# Reading an antibody interface on a response regulator domain

The target was a response regulatory domain-containing protein from unclassified Elusimicrobiota, possibly just one domain of it, and the binder was an antibody Fv. Every structure and binding effect here was computed rather than measured, so treat each as a plausible guess.

Target sequence: MPKRDIILVEDDHLVGEIARDILTGAGYSVTWVQHPCEAVAAVKKAHPRLVITDLMMPGISGLDLCKALSADPDLKGLKIMVMSAKNFEIERRRAQMFGAAHFLPKPFTEACLLKAVKDLLHGPAAHPH

Starting design: VH: QVQLQQSDAELVKPGASVKISCKASGYSFTSSAMHWVKQKPEQGLEWIGYIFPLFDYIKYNEKFKGKATLTADKSSSTAYMQLNSLTSEDSAVYFCKMSKRQYWGQGTTLTVSS VL: DIVMTQSQKFMSTSLGNRVSVTCKASQNVRSFLAWFQQKPGQSPKTLIYSATTRQSGVPDRFTGSGSGTDFTLTINNVQSEDLAEYFCQQYEGAPNTFGGGTKLEIK

Computed backbone of the complex, before any changes:
């Protein structure tokens, strides 16, 4: 399977489309997974550098996804970014507990998304808090 | 009730520019992308691009870069498409379409007189 | 670009019959597929989006099926008001692209 830079997990078509368009326009290879239940398998096949997941999704939540990915020994080094529209502080702390390295509020600009991705992929290693 | 009301038909000279409007009502303007579609008489449909006001993002079909410019005014819930350097090939009916719920405007006929 | 192909340009049927309009994508578009009805002189009207979801106000005799590359719009119990042209559109990726259309005639 071809290696991907980014797996994007987003059930909302409008948000998913714009996030993928922004990231591919900046030169990243992106696979957009609309159904969260398929996300773990997609990550294990593609071995991405980064997973970007919406926090609030039907079925498996973004927090459940973070927990599953962080617990998998085959995925060491994987970076996780979480997107959310509400309750930043509480959701951010929970995502950090389950291994998310960054929390991106929605709505986001092209510049904000690209900066967050650049910082995660090219910045110094930081302890998530 | 969701409604997309487009500006009236336009008759313009070659080389001119035109700005077509699409006013949204009955729905949150910023919560959806607004697409623009071209249909020449008795021909198929061609996608021009979209603007997504909530994310301040615009995507164009490469074929229409330089021809079309998409803007939006959030305060009036109106999307605009400007077409530049008009030729007879630009004569068509132009539709706005809301991404969410997939509603279409009534169309704006553009005629570029020779 | 993702090419959307509607192989049948014209279809003819009788009232009450069942017809199927097909649409093929040149690459996987998952379920990001819509079907539109357009009558002469009118704007398109959305029938189906997300491949299978019927738009509000559309009769249940219209159904969408398929995913990936092969899609079908089925019209059961064809009525006289169904005389129109039918287009598919993918919106999985930019540029979004439309099929060439299928004109349905009713004898």
């Amino acid at each position: 399977m071809p290696k991907r830079d980014i797996i994007l997990v987003e059930d909302d078509h409008l948000v998913g489309e714009i996030a993928r368009d922004i990231l591919t326009g900046a030169g990243y290879s992106v696979t957009w997974v609309q159904h969260p239940c398929e996300a773990v398998a997609a990550v294990k096949k593609a071995h991405p550098r980064l997973v970007i997941t919406d926090l609030m999704m039907p079925g498996i939540s973004g927090l459940d996804l973070c927990k599953a990915l962080s617990a998998d020994p085959d995925l060491k080094g994987l970076k996780i970014m979480v997107m959310s529209a509400k309750n930043f502080e509480i959701e951010r702390r929970r995502a950090q507990m389950f291994g998310a390295a960054h929390f991106l509020p929605k709505p986001f600009t092209e510049a904000c998304l690209l900066k967050a991705v650049k910082d995660l992929l090219h910045g110094p290693a930081a302890h998530p808090h | 009730q969701v409604q997309l009301q487009q500006s009236d038909a336009e008759l313009v000279k070659p080389g001119a520019s035109v700005k077509i409007s699409c006013k949204a009502s009955g729905y949150s303007f910023t919560s959806s992308a607004m697409h623009w579609v071209k249909q020449k008489p008795e021909q198929g449909l061609e996608w021009i691009g979209y603007i997504f006001p909530l994310f301040d993002y615009i995507k164009y079909n490469e074929k229409f870069k330089g021809k079309a410019t998409l803007t939006a005014d959030k305060s009036s819930s109106t999307a605009y498409m400007q077409l530049n350097s008009l030729t007879s090939e630009d004569s068509a009916v132009y539709f706005c379409k809301m991404s969410k719920r997939q509603y279409w405007g009534q169309g704006t006929t553009l005629t570029v007189s020779s | 670009d993702i090419v959307m192909t509607q192989s049948q340009k014209f279809m003819s049927t009788s009232l009450g019959n069942r017809v199927s309009v097909t649409c093929k994508a040149s690459q996987n578009v998952r379920s990001f597929l819509a079907w539109f009805q357009q009558k002469p002189g009118q704007s398109p009207k959305t029938l189906i989006y997300s491949a299978t979801t019927r738009q509000s106000g559309v009769p249940d005799r219209f159904t969408g099926s398929g995913s990936g590359t092969d899609f079908t719009l089925t019209i059961n119990n064809v009525q006289s008001e169904d005389l129109a042209e039918y287009f598919c559109q993918q919106y999985e990726g930019a540029p979004n692209t439309f099929g060439g259309g299928t004109k349905l005639e009713i004898k």

Residues are numbered sequentially along each chain, not by an antibody convention. Binder residues are labelled heavy-chain or light-chain, and all others belong to the target.

The starting design sat across the target's helical stretch from H13 to I22. In CDR-H2, heavy-chain F52 packed against L14 and I18, heavy-chain L54 against P107, and heavy-chain F55 against I18, P107 and F108. Heavy-chain Y57 lay over I18, D21 and I22, while heavy-chain Y50 hydrogen-bonded to D21. From CDR-H3, heavy-chain K100 rested on L14.

Light-chain F32 covered H13, W32 and Q34, and light-chain Y91 held H13 through packing and a backbone hydrogen bond. Light-chain E92 formed a salt bridge and a backbone hydrogen bond with R20. Light-chain R30 leaned on W32 and bonded to its backbone, but lay near the like charge of R20. This design was the first running best.

Round 1. Heavy-chain Y57G ranked lower than the starting design. The CDR-H2 tyrosine had covered I18, D21 and I22, and with glycine the complex could not be placed with confidence. Removing the side chain probably uncovered the two isoleucines and made the loop more flexible. The edit was dropped.

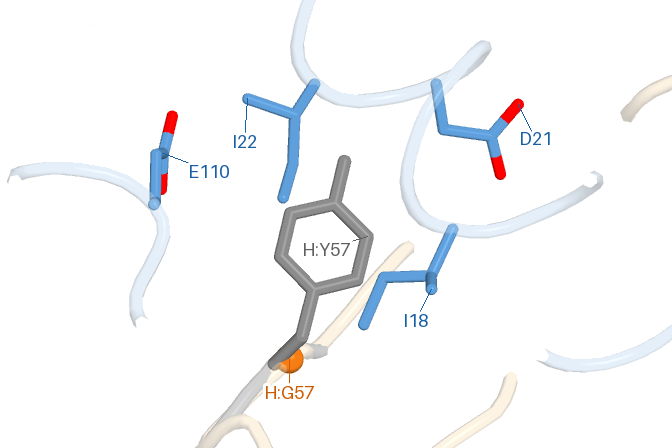
Heavy-chain Y57G laid onto the earlier pose near target I18, D21 and I22, with the old side chain gray, the new one orange and target residues blue. The close-ups each come from a single predicted structure, whose polar contacts are dashed; a bond that most other predictions lack is treated as absent in the text.

Round 2. With heavy-chain Y57E, predicted binding was reduced. Again no reliable pose emerged. Glutamate has some length, but it lacks a flat face to lay against I18 and I22, and it would bring a negative charge toward D21. Either could have contributed, and the tyrosine stayed.

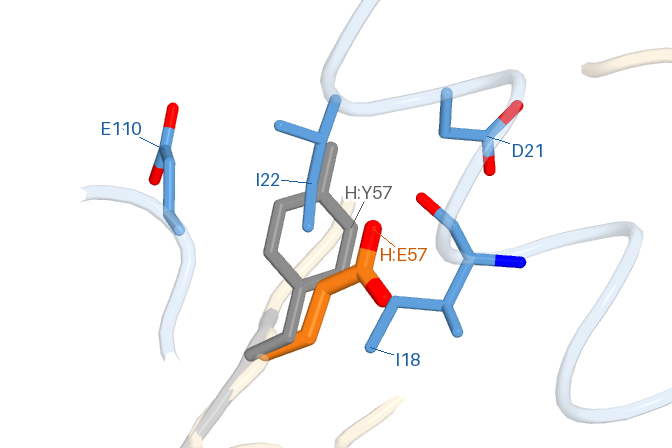
Heavy-chain Y57E laid onto the earlier pose near target I18, D21 and I22.

Round 3. Light-chain N96K was predicted to boost binding. The asparagine in CDR-L3 had only grazed E17, whereas the longer, positive lysine formed a salt bridge with it, the likeliest source of the gain. Elsewhere, heavy-chain A33 came to rest on L14, heavy-chain Y50 bonded to E17, and heavy-chain Y57 bonded to D21 while leaving I22. Light-chain R30 stopped packing on W32. This variant became the running best.

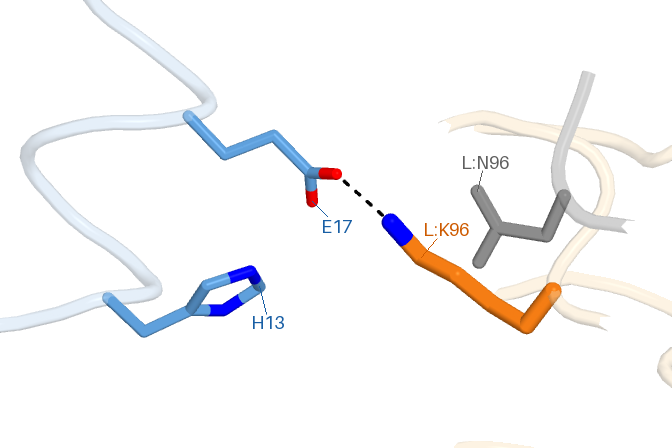
Light-chain N96K beside target H13 and E17.

Round 4. The predicted effect of heavy-chain S99P was strongly negative. The serine in CDR-H3 had packed against L14, and the proline variant had no dependable pose. Proline restricts the backbone and removes its amide hydrogen, so it may have distorted this short loop. The serine was retained.

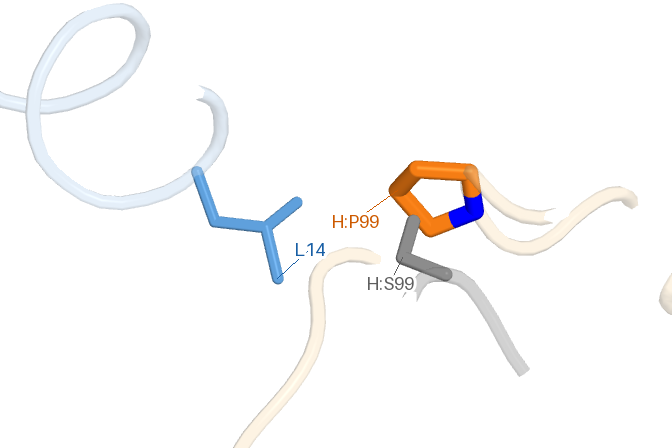
Heavy-chain S99P beside target L14.

Round 5. Heavy-chain F52L + heavy-chain L54Q + light-chain K96L ranked far lower than the running best. Together they shrank the side chain on L14 and I18, put a polar amide where leucine had met P107, and removed the charge paired with E17. The binding arrangement became uncertain. Each edit could have hurt, but this round could not separate them, and none was kept.

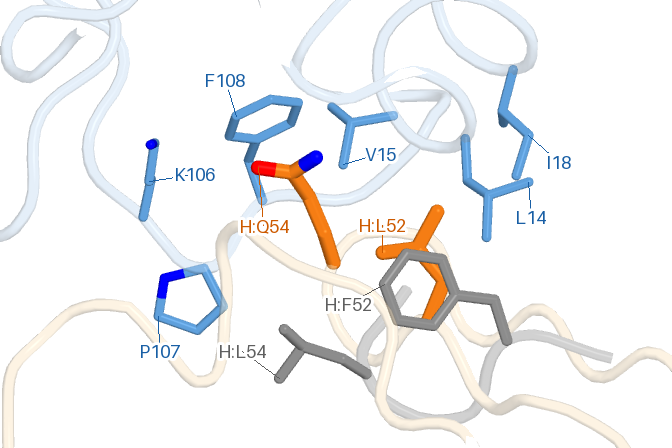
Heavy-chain F52L + L54Q near target L14, I18 and P107.

Round 6. For heavy-chain A33L + heavy-chain K100R + light-chain F32Y, predicted affinity was much lower. In the running best, the CDR-H1 alanine touched L14, the lysine formed a salt bridge with D12, and the phenylalanine lay against H13, W32 and Q34. The variant yielded no trustworthy pose. All three replacements were larger, so crowding was a possible cause, though no single edit could be blamed. The set was discarded.

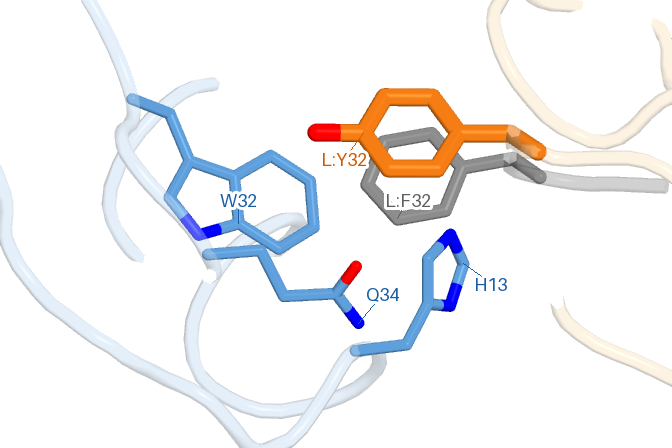
Light-chain F32Y laid onto the earlier pose near target H13, W32 and Q34.

Round 7. Heavy-chain A33H + F52I + L54K was predicted to diminish binding sharply. The original residues had made nonpolar contacts with L14, I18 and P107, and no convincing complex was found without them. A bulky polar ring beside L14, the loss of an aromatic face and a charge near P107 all looked like poor matches for that surface, though their separate effects were unknown. The running best stood.

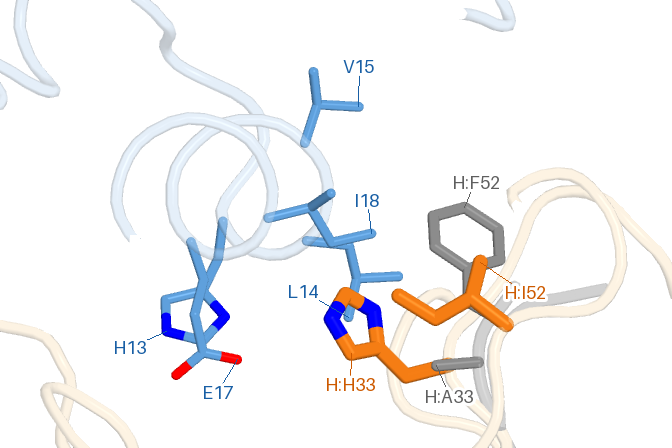
Heavy-chain A33H + F52I laid onto the earlier pose near target L14 and I18.

Round 8. Heavy-chain Y57D ranked far lower. By now the tyrosine packed against I18 and hydrogen-bonded to D21, and with aspartate the pose was unresolved. Glycine, glutamate and aspartate had all fallen short here, which suggested that losing the tyrosine was the shared cost, with repulsion from D21 a possible extra penalty for the acids. The edit was set aside.

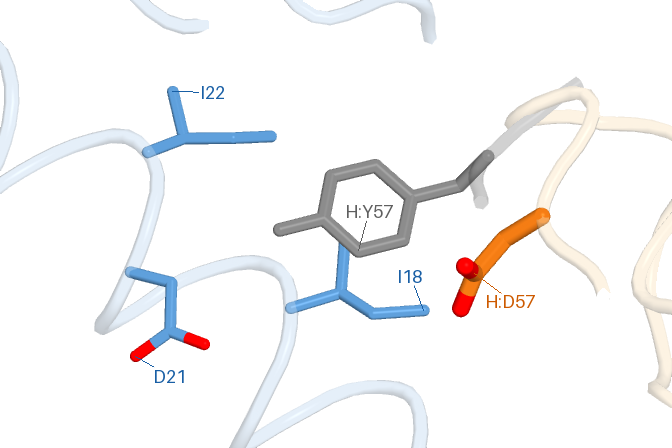
Heavy-chain Y57D near target I18, D21 and I22.

Round 9. Heavy-chain F52L, this time alone, reduced predicted binding. Leucine still reached L14 and I18, but heavy-chain Y57 lost its hydrogen bond to D21. The broader phenylalanine ring probably filled the space better and supported its neighbours. Because this drop was smaller than in round 5, the other edits in that round likely added damage of their own. Phenylalanine remained.

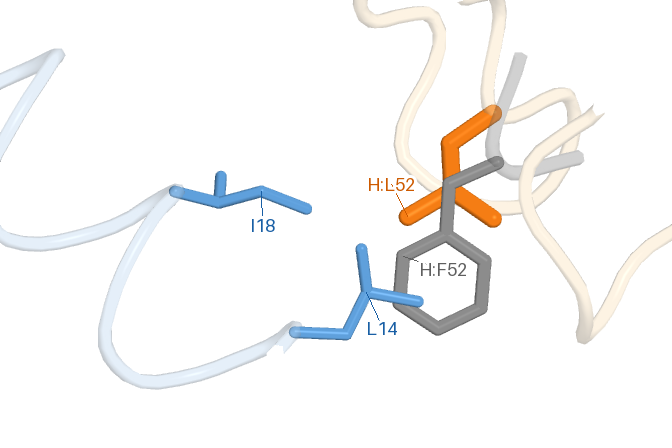
Heavy-chain F52L against target L14 and I18.

Round 10. With heavy-chain F55Y, predicted binding was improved. Both rings packed against V15, I18, P107 and F108, where the helix meets a neighbouring loop. Tyrosine preserved that aromatic fit, but its hydroxyl made no identified new bond, so the contacts did not explain the gain. The edit joined light-chain N96K in the running best.

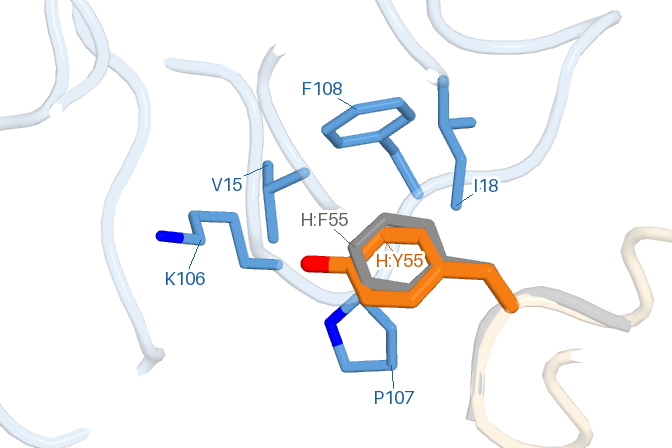
Heavy-chain F55Y among target V15, I18, P107 and F108.

Round 11. The predicted effect of heavy-chain F52L + Y55R + S99R was negative, and large. No well-defined pose remained. The set included the leucine that had already ranked lower alone, and it put arginines where tyrosine had covered the nonpolar patch around F108 and serine had touched L14. Long, charged side chains plausibly suited neither spot, but neither was tested alone. Nothing was carried forward.

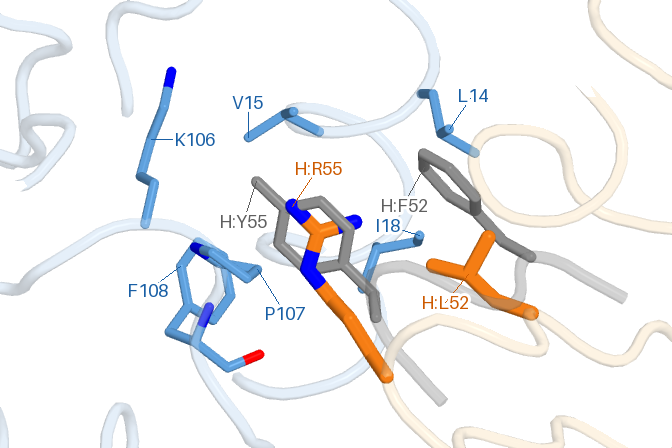
Heavy-chain Y55R + F52L near target L14, V15, I18, P107 and F108.

Round 12. Light-chain Y91S gave lower predicted affinity. The CDR-L3 tyrosine had packed against H13 and made a backbone hydrogen bond to it, while serine only brushed E17 and R20. Heavy-chain Y50 switched from E17 to D21, heavy-chain Y57 made new contacts with D21, heavy-chain A33 left L14, and heavy-chain Y55 left V15. Since even the backbone bond vanished, the ring may have been holding the helix in position. The tyrosine was kept.

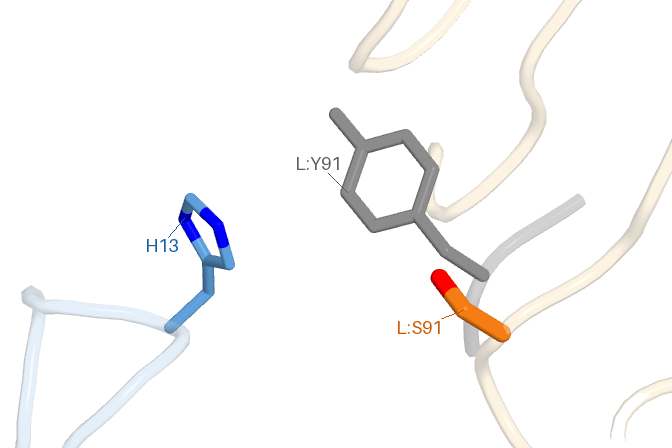
Light-chain Y91S beside target H13.

Round 13. Heavy-chain S32A + L54V + S99E ranked higher than the running best. Serine 32 had skimmed L14, and the alanine made no steady contact. Valine kept the packing against P107. Glutamate kept the contact with L14 and added a hydrogen bond to H13, an appealing explanation, although no variant isolated it. Heavy-chain Y50 also gained packing on L14 and heavy-chain Y57 on D21, while light-chain E92 lost its backbone bond to R20. All three edits entered the running best.

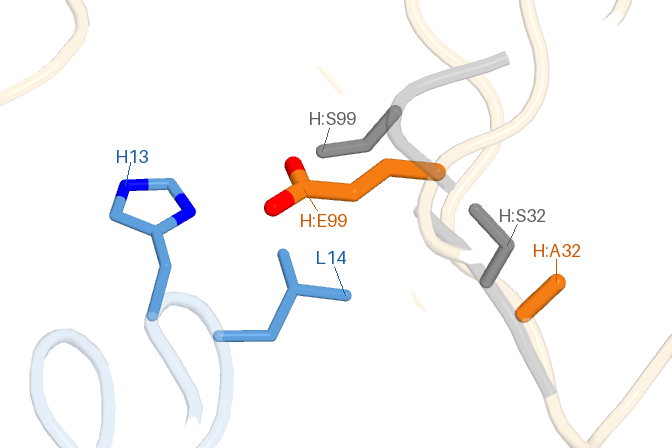
Heavy-chain S99E + S32A near target H13 and L14.

Round 14. Predicted binding was greatly reduced by heavy-chain A33V + heavy-chain V54L + light-chain E92Q. The new valine still touched L14 and the restored leucine still touched P107, but glutamine traded the salt bridge with R20 for a hydrogen bond to Q34. Heavy-chain K100 lost its salt bridge with D12, and light-chain R30 lost its bond to the W32 backbone while moving away from R20. Such scattered changes suggested a shifted binder, without showing which edit was responsible. The set was dropped.

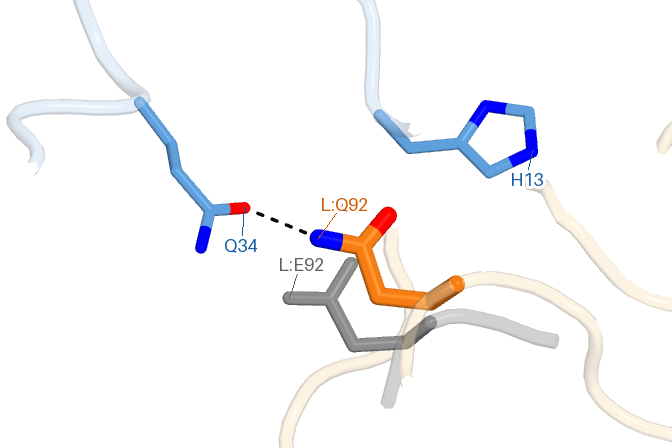
Light-chain E92Q near target H13 and Q34, with the old binder laid onto the new pose.

Round 15. Light-chain E92N + G93N + A94S left predicted binding essentially unchanged. Asparagine 92 gave up the salt bridge with R20 and made only glancing contact with it and E17. The other two positions had no steady contact before or after. A new salt bridge from heavy-chain K59 to E17 and a backbone bond from light-chain S31 to Q34 may have compensated, although that lysine also neared the like charge of R20. The R20 salt bridge thus appeared replaceable, and the running best was retained.

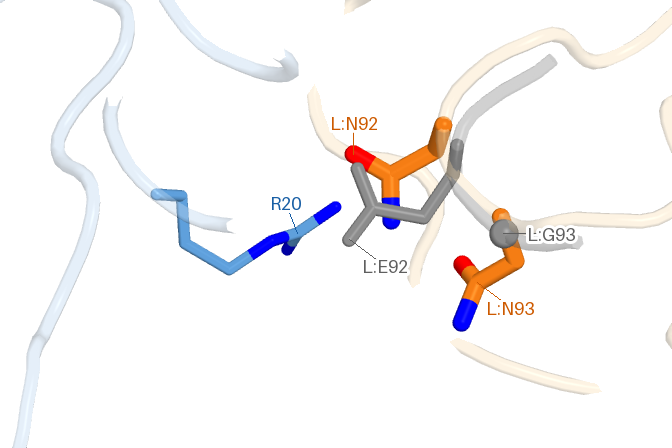
Light-chain E92N + G93N near target R20.

Round 16. Heavy-chain A33S was predicted to diminish binding. Alanine had packed against L14, which serine scarcely reached. Heavy-chain Y50 left L14 and E17 for D21, heavy-chain Y57 picked up I22, heavy-chain Y55 lost V15, and heavy-chain E99 came close to the like charge of E17. Even a small polar group seemed to unsettle this nonpolar contact, and the edit was not kept.

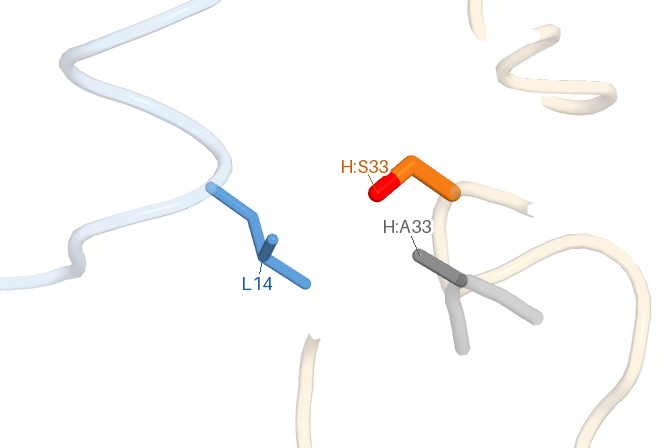
Heavy-chain A33S beside target L14.

The best design overall came from round 13 and carried heavy-chain S32A + L54V + F55Y + S99E with light-chain N96K. It ranked far higher than the start, and its interface was predicted with confidence.

Final design: VH: QVQLQQSDAELVKPGASVKISCKASGYSFTSAAMHWVKQKPEQGLEWIGYIFPVYDYIKYNEKFKGKATLTADKSSSTAYMQLNSLTSEDSAVYFCKMEKRQYWGQGTTLTVSS VL: DIVMTQSQKFMSTSLGNRVSVTCKASQNVRSFLAWFQQKPGQSPKTLIYSATTRQSGVPDRFTGSGSGTDFTLTINNVQSEDLAEYFCQQYEGAPKTFGGGTKLEIK

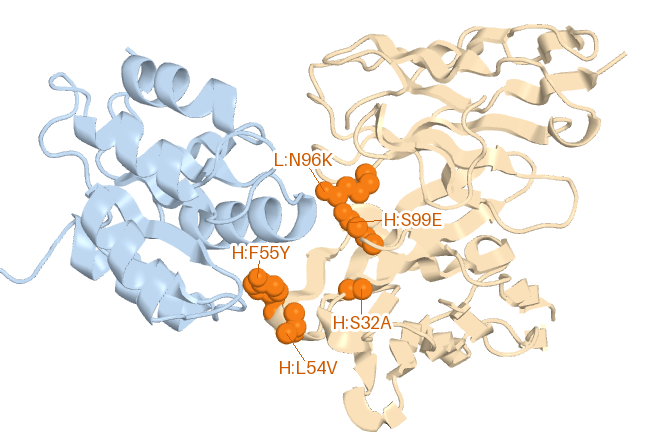
The whole final complex, with the target pale blue, the binder pale orange and side chains that differ from the start as orange spheres.

Across these rounds, the predictions favored aromatic cover for the target's nonpolar surface: heavy-chain F52 on L14 and I18, heavy-chain Y55 on V15, I18, P107 and F108, and heavy-chain Y57 on I18 and D21. They also favored the ring of light-chain Y91 against H13 and a small nonpolar residue at heavy-chain 33 beside L14. Larger residues at that position appeared only in combinations, all of which ranked far lower.

Around this core, the best-supported charge pair was light-chain K96 with E17. The final model also paired heavy-chain K100 with D12 and heavy-chain K59 with D21, and placed light-chain F32 over H13, W32 and Q34, though none was tested alone. Heavy-chain E99 at H13 and heavy-chain V54 at P107 were favored as part of a group, while an acid facing R20 seemed optional. The predictions argued against smaller replacements for the rings at heavy-chain 52 and 57 and light-chain 91, acids at heavy-chain 57, serine at heavy-chain 33 and proline at heavy-chain 99.